User: The target is the Roseobacteraceae protein annotated "membrane fusogenic activity".

Target sequence: MSLADDLANKLAARVIAHVEKTGDDDMIAVMARALGDSSQTLQEAFVTSVRVQRAAIRAERLLRDRIAEFEAKKRTVKSDD

Starting nanobody, numbered sequentially: EVQLVESGGGLVQPGRSLTLSCAASGFTASTALPGWYRQAPGKQRELVAAIVSTLLWYADSVKGRFTISRDNAKNSIYLQMNSLRPEDTALYYCAAIPGYLSWTQYWGQGTQVTVSS

A model of the two together, with the target as the first chain:
Amino acid sequence: MSLADDLANKLAARVIAHVEKTGDDDMIAVMARALGDSSQTLQEAFVTSVRVQRAAIRAERLLRDRIAEFEAKKRTVKSDD
Amino acid sequence: EVQLVESGGGLVQPGRSLTLSCAASGFTASTALPGWYRQAPGKQRELVAAIVSTLLWYADSVKGRFTISRDNAKNSIYLQMNSLRPEDTALYYCAAIPGYLSWTQYWGQGTQVTVSS
């Protein structure tokens, strides 16, 4: 894995963690712009990494919510006994 | 030709400091994406520090102890390593992607750092 990929993944994870904790959603665009001023290769890798990691977070939330709905449905049926 | 040459490694006691140097030739370090990697025996190579313009990135394991810098006049990249620990023992590599549009990454040959009593 290249330096660009390694750094992009690490920066993306830190930016996403910051956004999740604080709600500073603009930081993704600010970071992408700053990286592009120095390295187009790094900027492209960063944007891709943010997309992939956020998609994974959304997918995990979807699964968790579906499991909870299934468990709530089982609890409701049991209560009606 | 593009070259990166590391120096400054050695054997030191825990708690001491070392400065690693990476002399770049064949490209301008000021426009590059430079970083330092390390590889301990039996472990995967890991990125420990990098420079992006004015942004400095560090791995959590070295944050607060290591400082990456560059000297554009000397076309060189440095890693200041303070409060060294036995687990910092590794072969340290300088790496860089030269230029704004480059996708090619270059590596140095590595310099050994050993932290032992």

Advisor: All structures, and all judgments of whether binding rises, falls or holds, are computed rather than measured.

User: Is binding better with tyrosine in place of the binder's Leu101, or not?

Advisor: Far better, the prediction says. The starting nanobody has no reliable placement on the target, whereas Tyr101, in CDR3, rests against target Gln40 and hydrogen-bonds through its backbone to Thr41. This design becomes the baseline.

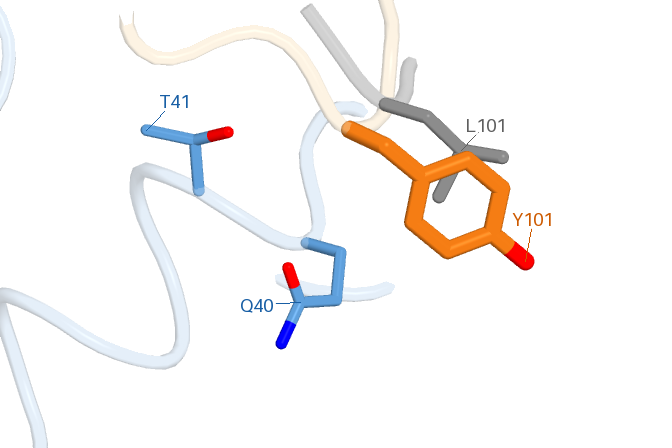
Tyrosine in place of Leu101 beside target Gln40 and Thr41, with the old side chain gray, the new orange and the target's residues blue. These views use one predicted model apiece and draw its polar contacts as dashes; the discussion ignores those that don't recur across predictions.

User: How does leucine in place of Tyr100 alter recognition of the target?

Advisor: Predicted recognition worsens. Tyr100 lies along target Gly36 and Ser38 to Gln40, and hydrogen-bonds to the Gly36 backbone. Leucine retains only a backbone hydrogen bond to target Thr41, and binder Tyr101 loses its own. A ring with a hydroxyl probably suits this polar stretch better.

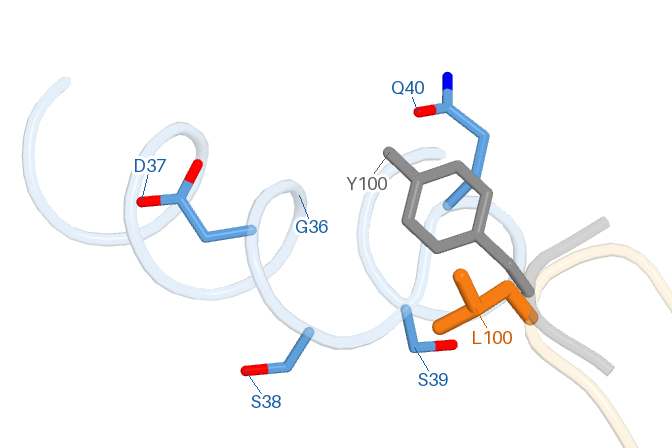
Leucine in place of Tyr100, beside target Gly36 to Gln40.

User: How does tyrosine in place of Gln105 stack up against the baseline?

Advisor: Far behind on predicted binding. Gln105 sits against target Ser2 and Leu3 and hydrogen-bonds to the Leu3 backbone. With tyrosine, no dependable binding arrangement emerges, perhaps because the ring cannot fit where the slender amide does.

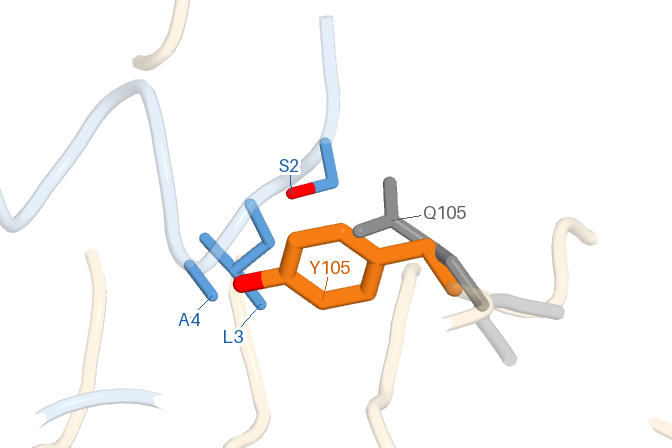
Tyrosine in place of Gln105, overlaid on the baseline pose beside target Ser2 to Ala4.

User: Suppose the binder has leucine in place of Ser53 and threonine in place of Trp103. What happens to binding?

Advisor: It is expected to weaken. Trp103 covers target Thr41, Glu44 and Ala45, while threonine only grazes Thr41. Position 53, in CDR2, stays marginal. Binder Leu55 also loses target Leu11, and Tyr101 its bond to Thr41. Reduced packing may be responsible, though neither substitution is isolated.

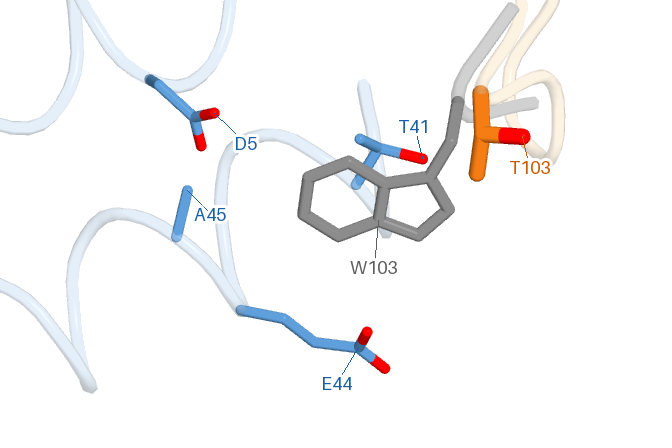
Threonine in place of Trp103, beside target Thr41, Glu44 and Ala45.

User: Would leucine in place of Trp103 and valine in place of Gln105 make a stronger or weaker candidate?

Advisor: Much weaker, as modelled, with no trustworthy placement. The design gives up both tryptophan's broad surface and the amide that bonds to target Leu3, and either loss could matter.

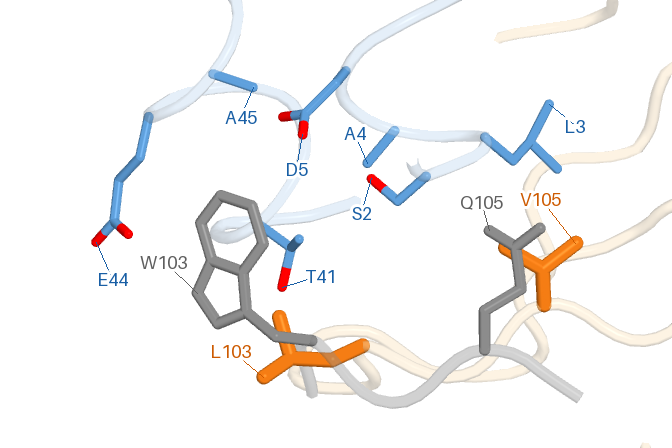
Leucine in place of Trp103 and valine in place of Gln105, beside target Ser2, Leu3, Thr41 and Glu44.

User: Is binding better with tyrosine in place of Val52 and lysine in place of Trp103?

Advisor: Better, yes, by prediction. Val52 packs only against target Leu42, while tyrosine also reaches the hydrophobic Leu7, Leu11 and Leu35. Lys103 trades tryptophan's packing for a salt bridge with target Glu44. Binder Ser53 gains a backbone hydrogen bond to target Ser38, although Leu55 and Tyr101 lose their links to target Leu11 and Thr41. Either substitution could supply the gain, and both enter the baseline.

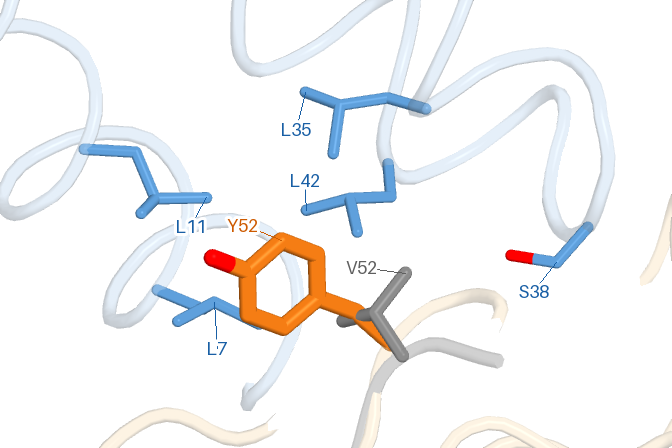
Tyrosine in place of Val52, beside target Leu7, Leu11, Leu35 and Leu42.

User: How do arginine in place of Tyr52 and phenylalanine in place of Tyr100 alter recognition?

Advisor: Computed recognition worsens sharply, and the binder's position becomes uncertain. Arginine brings a charge to the target's leucine patch, while phenylalanine lacks the hydroxyl that bonds to target Gly36. Both are plausible causes.

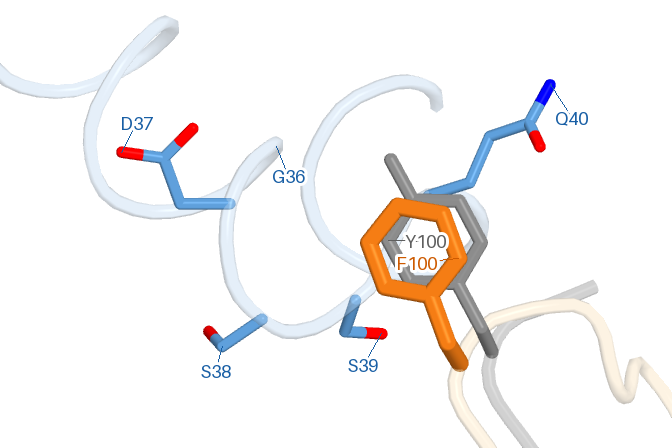
Phenylalanine in place of Tyr100, beside target Gly36 to Gln40.

User: How does the design with alanine in place of Tyr52 and glycine in place of Ser53 compare with the baseline?

Advisor: Ahead of it in predicted binding, so both carry forward. Alanine only brushes target Leu7, Ser38 and Leu42, and glycine loses the hydrogen bond to Ser38, but binder Leu55 regains target Leu11. Smaller residues may let CDR2 settle differently, though the contacts alone do not explain the gain.

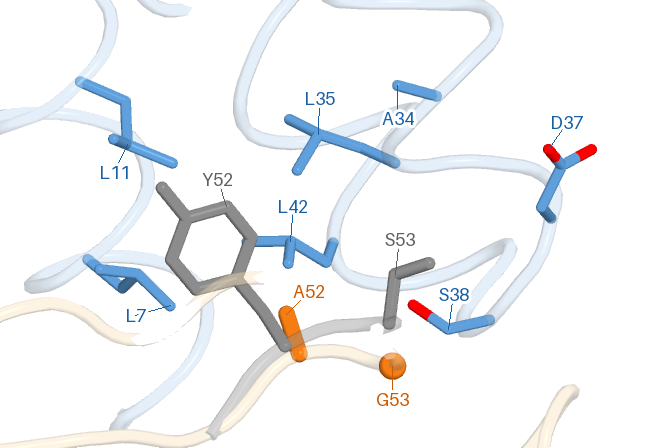
Alanine in place of Tyr52 and glycine in place of Ser53, beside target Leu7, Leu11, Ser38 and Leu42.

User: Suppose methionine goes in place of Leu33 and tryptophan in place of Ala52. What happens?

Advisor: Binding is predicted to weaken greatly. Leu33, in CDR1, meets target Leu3, Ala4 and Leu42, and methionine keeps only Leu42. Tryptophan reaches the same target leucines as tyrosine, and binder Leu55 again loses Leu11. Filling that patch from position 52 apparently guarantees no benefit.

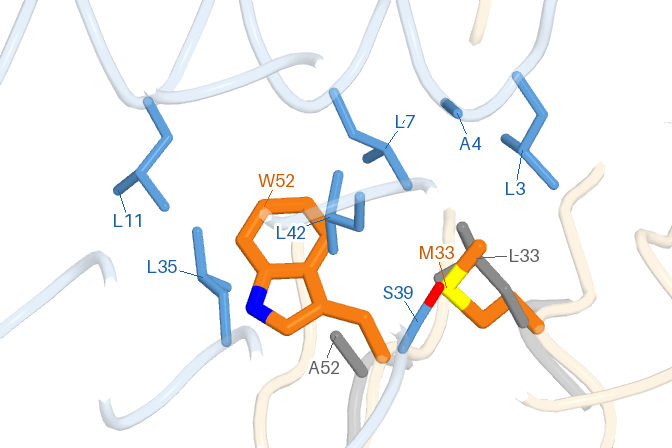
Methionine in place of Leu33 and tryptophan in place of Ala52, beside target Leu3, Leu7, Leu11 and Leu42.

User: Is the candidate stronger or weaker with glutamine in place of Leu33?

Advisor: Weaker, the predictions suggest. Glutamine leaves leucine's nonpolar partners for target Ser38 and Ser39, hydrogen-bonding to the Ser38 backbone. That seems not to repay the lost hydrophobic packing, even with binder Ile97 now reaching target Leu3.

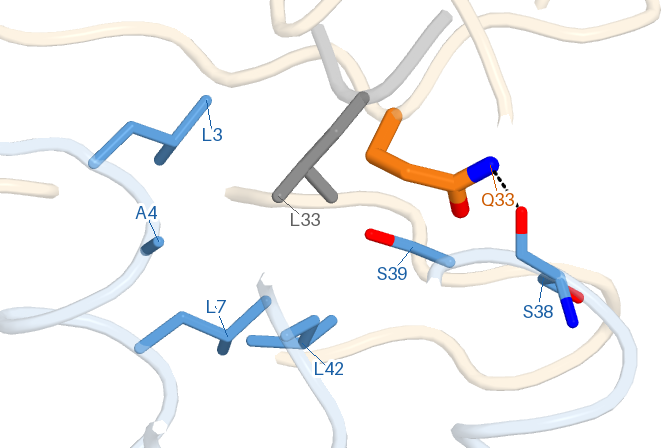
Glutamine in place of Leu33, beside target Leu3, Ser38, Ser39 and Leu42.

User: Is binding better with phenylalanine in place of Leu55 and valine in place of Ile97, or not?

Advisor: No, it is predicted to be worse. Leu55 rests on target Leu11, whereas phenylalanine finds no lasting contact. Ile97 packs against target Ala4, while the shorter valine only skims Leu3 and Ala4. Either loosened contact may contribute.

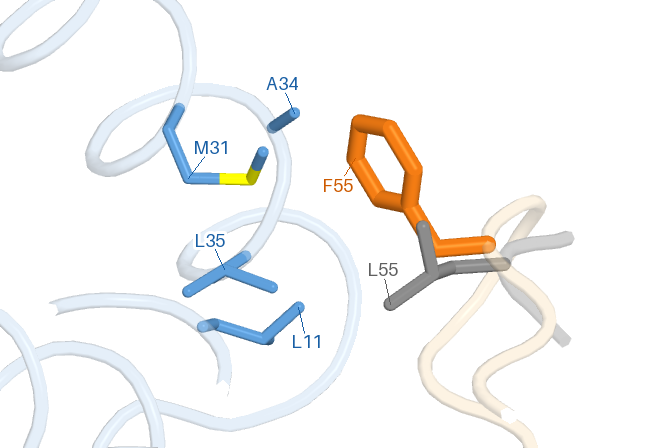
Phenylalanine in place of Leu55, beside target Leu11, Met31 and Leu35.

User: How does valine in place of Tyr101 alter recognition?

Advisor: Modelled recognition is essentially unchanged, and the baseline keeps tyrosine. Valine also packs against target Gln40 and restores the backbone hydrogen bond to Thr41, so a ring appears unnecessary. The contacts do not explain why the starting leucine fares so poorly.

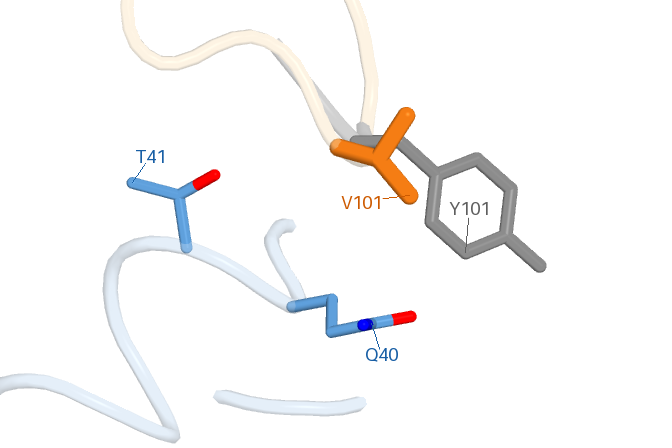
Valine in place of Tyr101, beside target Gln40 and Thr41.

User: How does threonine in place of Tyr100 stack up against the baseline?

Advisor: Behind it on computed binding. Threonine loses the hydrogen bonds to target Gly36 and Gln40 and makes only glancing contact with Ser38, Gln40 and Thr41. A hydroxyl without the ring's reach seems insufficient.

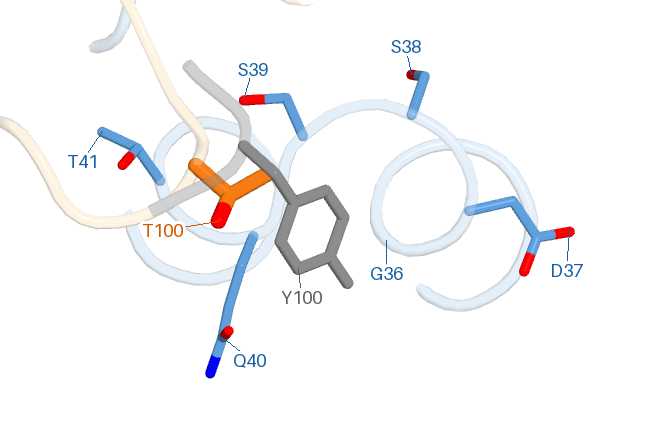
Threonine in place of Tyr100, beside target Gly36 to Thr41.

User: What would happen with isoleucine in place of Leu33 and phenylalanine in place of Tyr101?

Advisor: Binding is expected to weaken. Isoleucine keeps target Leu42 and adds Ser39, but loses Leu3 and Ala4. Phenylalanine preserves the contact with target Gln40. Position 33 is the likelier cause, though the pairing leaves that open.

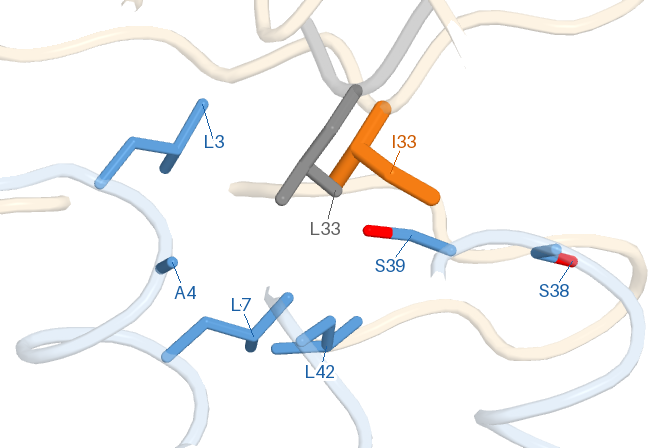
Isoleucine in place of Leu33, beside target Leu3, Ala4, Ser39 and Leu42.

User: Would valine in place of Leu55 and tyrosine in place of Ile97 make a stronger or weaker candidate?

Advisor: Neither; it is predicted to be about equivalent. Valine keeps target Leu11 and adds Met31 and Leu35. Tyrosine extends the packing from target Ala4 to Leu3 and hydrogen-bonds to Ser2 and the Ala4 backbone. The extra contacts bring no evident advantage, and the baseline stands.

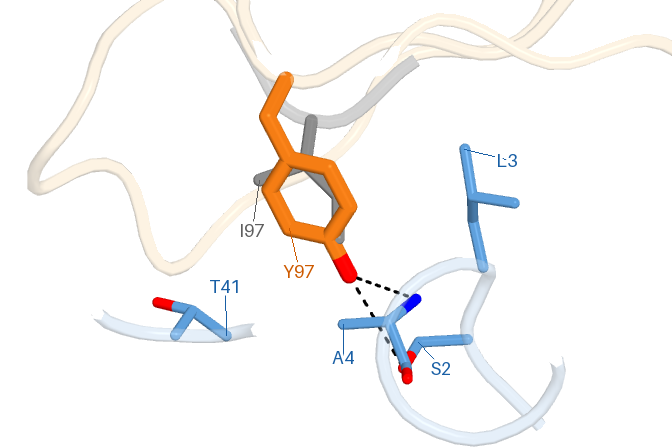
Tyrosine in place of Ile97, beside target Ser2, Leu3 and Ala4.

User: Is binding better with tyrosine in place of Pro34 and asparagine in place of Ala52?

Advisor: Not better; roughly unchanged in the prediction, so neither is kept. Position 34 hardly meets target Leu3 either way. Asparagine packs against target Leu42 and binder Leu47 gains target Lys10, perhaps offsetting the links that binder Tyr37 and Leu55 lose to the target's Leu3 backbone and Leu11.

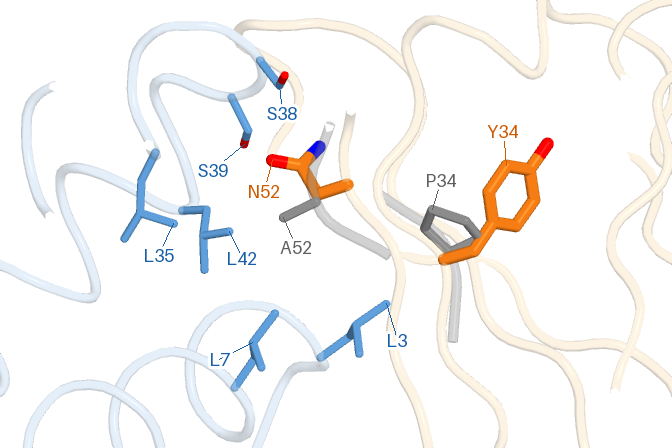
Tyrosine in place of Pro34 and asparagine in place of Ala52, beside target Leu3, Leu7 and Leu42.

User: Which design is best overall?

Advisor: The one with alanine in place of Val52, glycine in place of Ser53, tyrosine in place of Leu101 and lysine in place of Trp103. It is predicted to bind far better than the start, with moderate confidence in its interface.

Its sequence: EVQLVESGGGLVQPGRSLTLSCAASGFTASTALPGWYRQAPGKQRELVAAIAGTLLWYADSVKGRFTISRDNAKNSIYLQMNSLRPEDTALYYCAAIPGYYSKTQYWGQGTQVTVSS

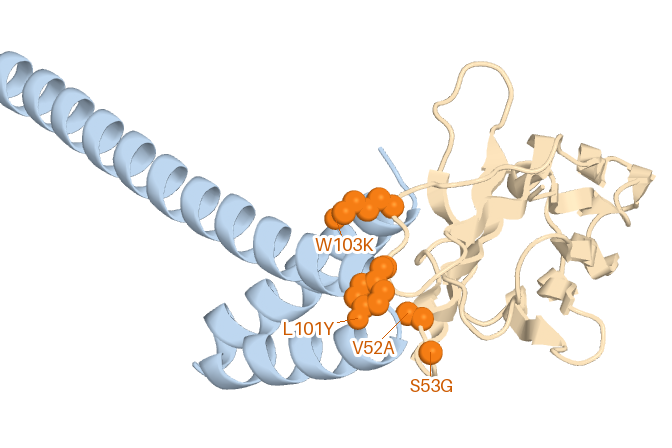
The final complex, target pale blue and binder pale orange, with side chains that differ from the start as orange spheres.

User: What does this target want from a binder?

Advisor: The predictions favor hydrophobic packing against its helices: binder Leu33 on target Leu3, Ala4 and Leu42, an aliphatic residue at 55 on target Leu11, and enough bulk at 97 to reach target Ala4. Framework Tyr37 and Leu47 meet target Leu3 and Asp6, and CDR2's Trp57 meets target Leu7 and Lys10, though these three are never varied.

In CDR3, they favor tyrosine at 100 and glutamine at 105, both hydrogen-bonding to the target's backbone, and tyrosine or valine at 101 against target Gln40. Lysine at 103 opposite target Glu44 and small residues at 52 and 53 are supported only by paired substitutions.

They disfavor losing the ring at 100, adding one at 105, or putting a polar residue at 33. Arginine or tryptophan at 52 and phenylalanine at 55 also look risky, although each appears only alongside another substitution.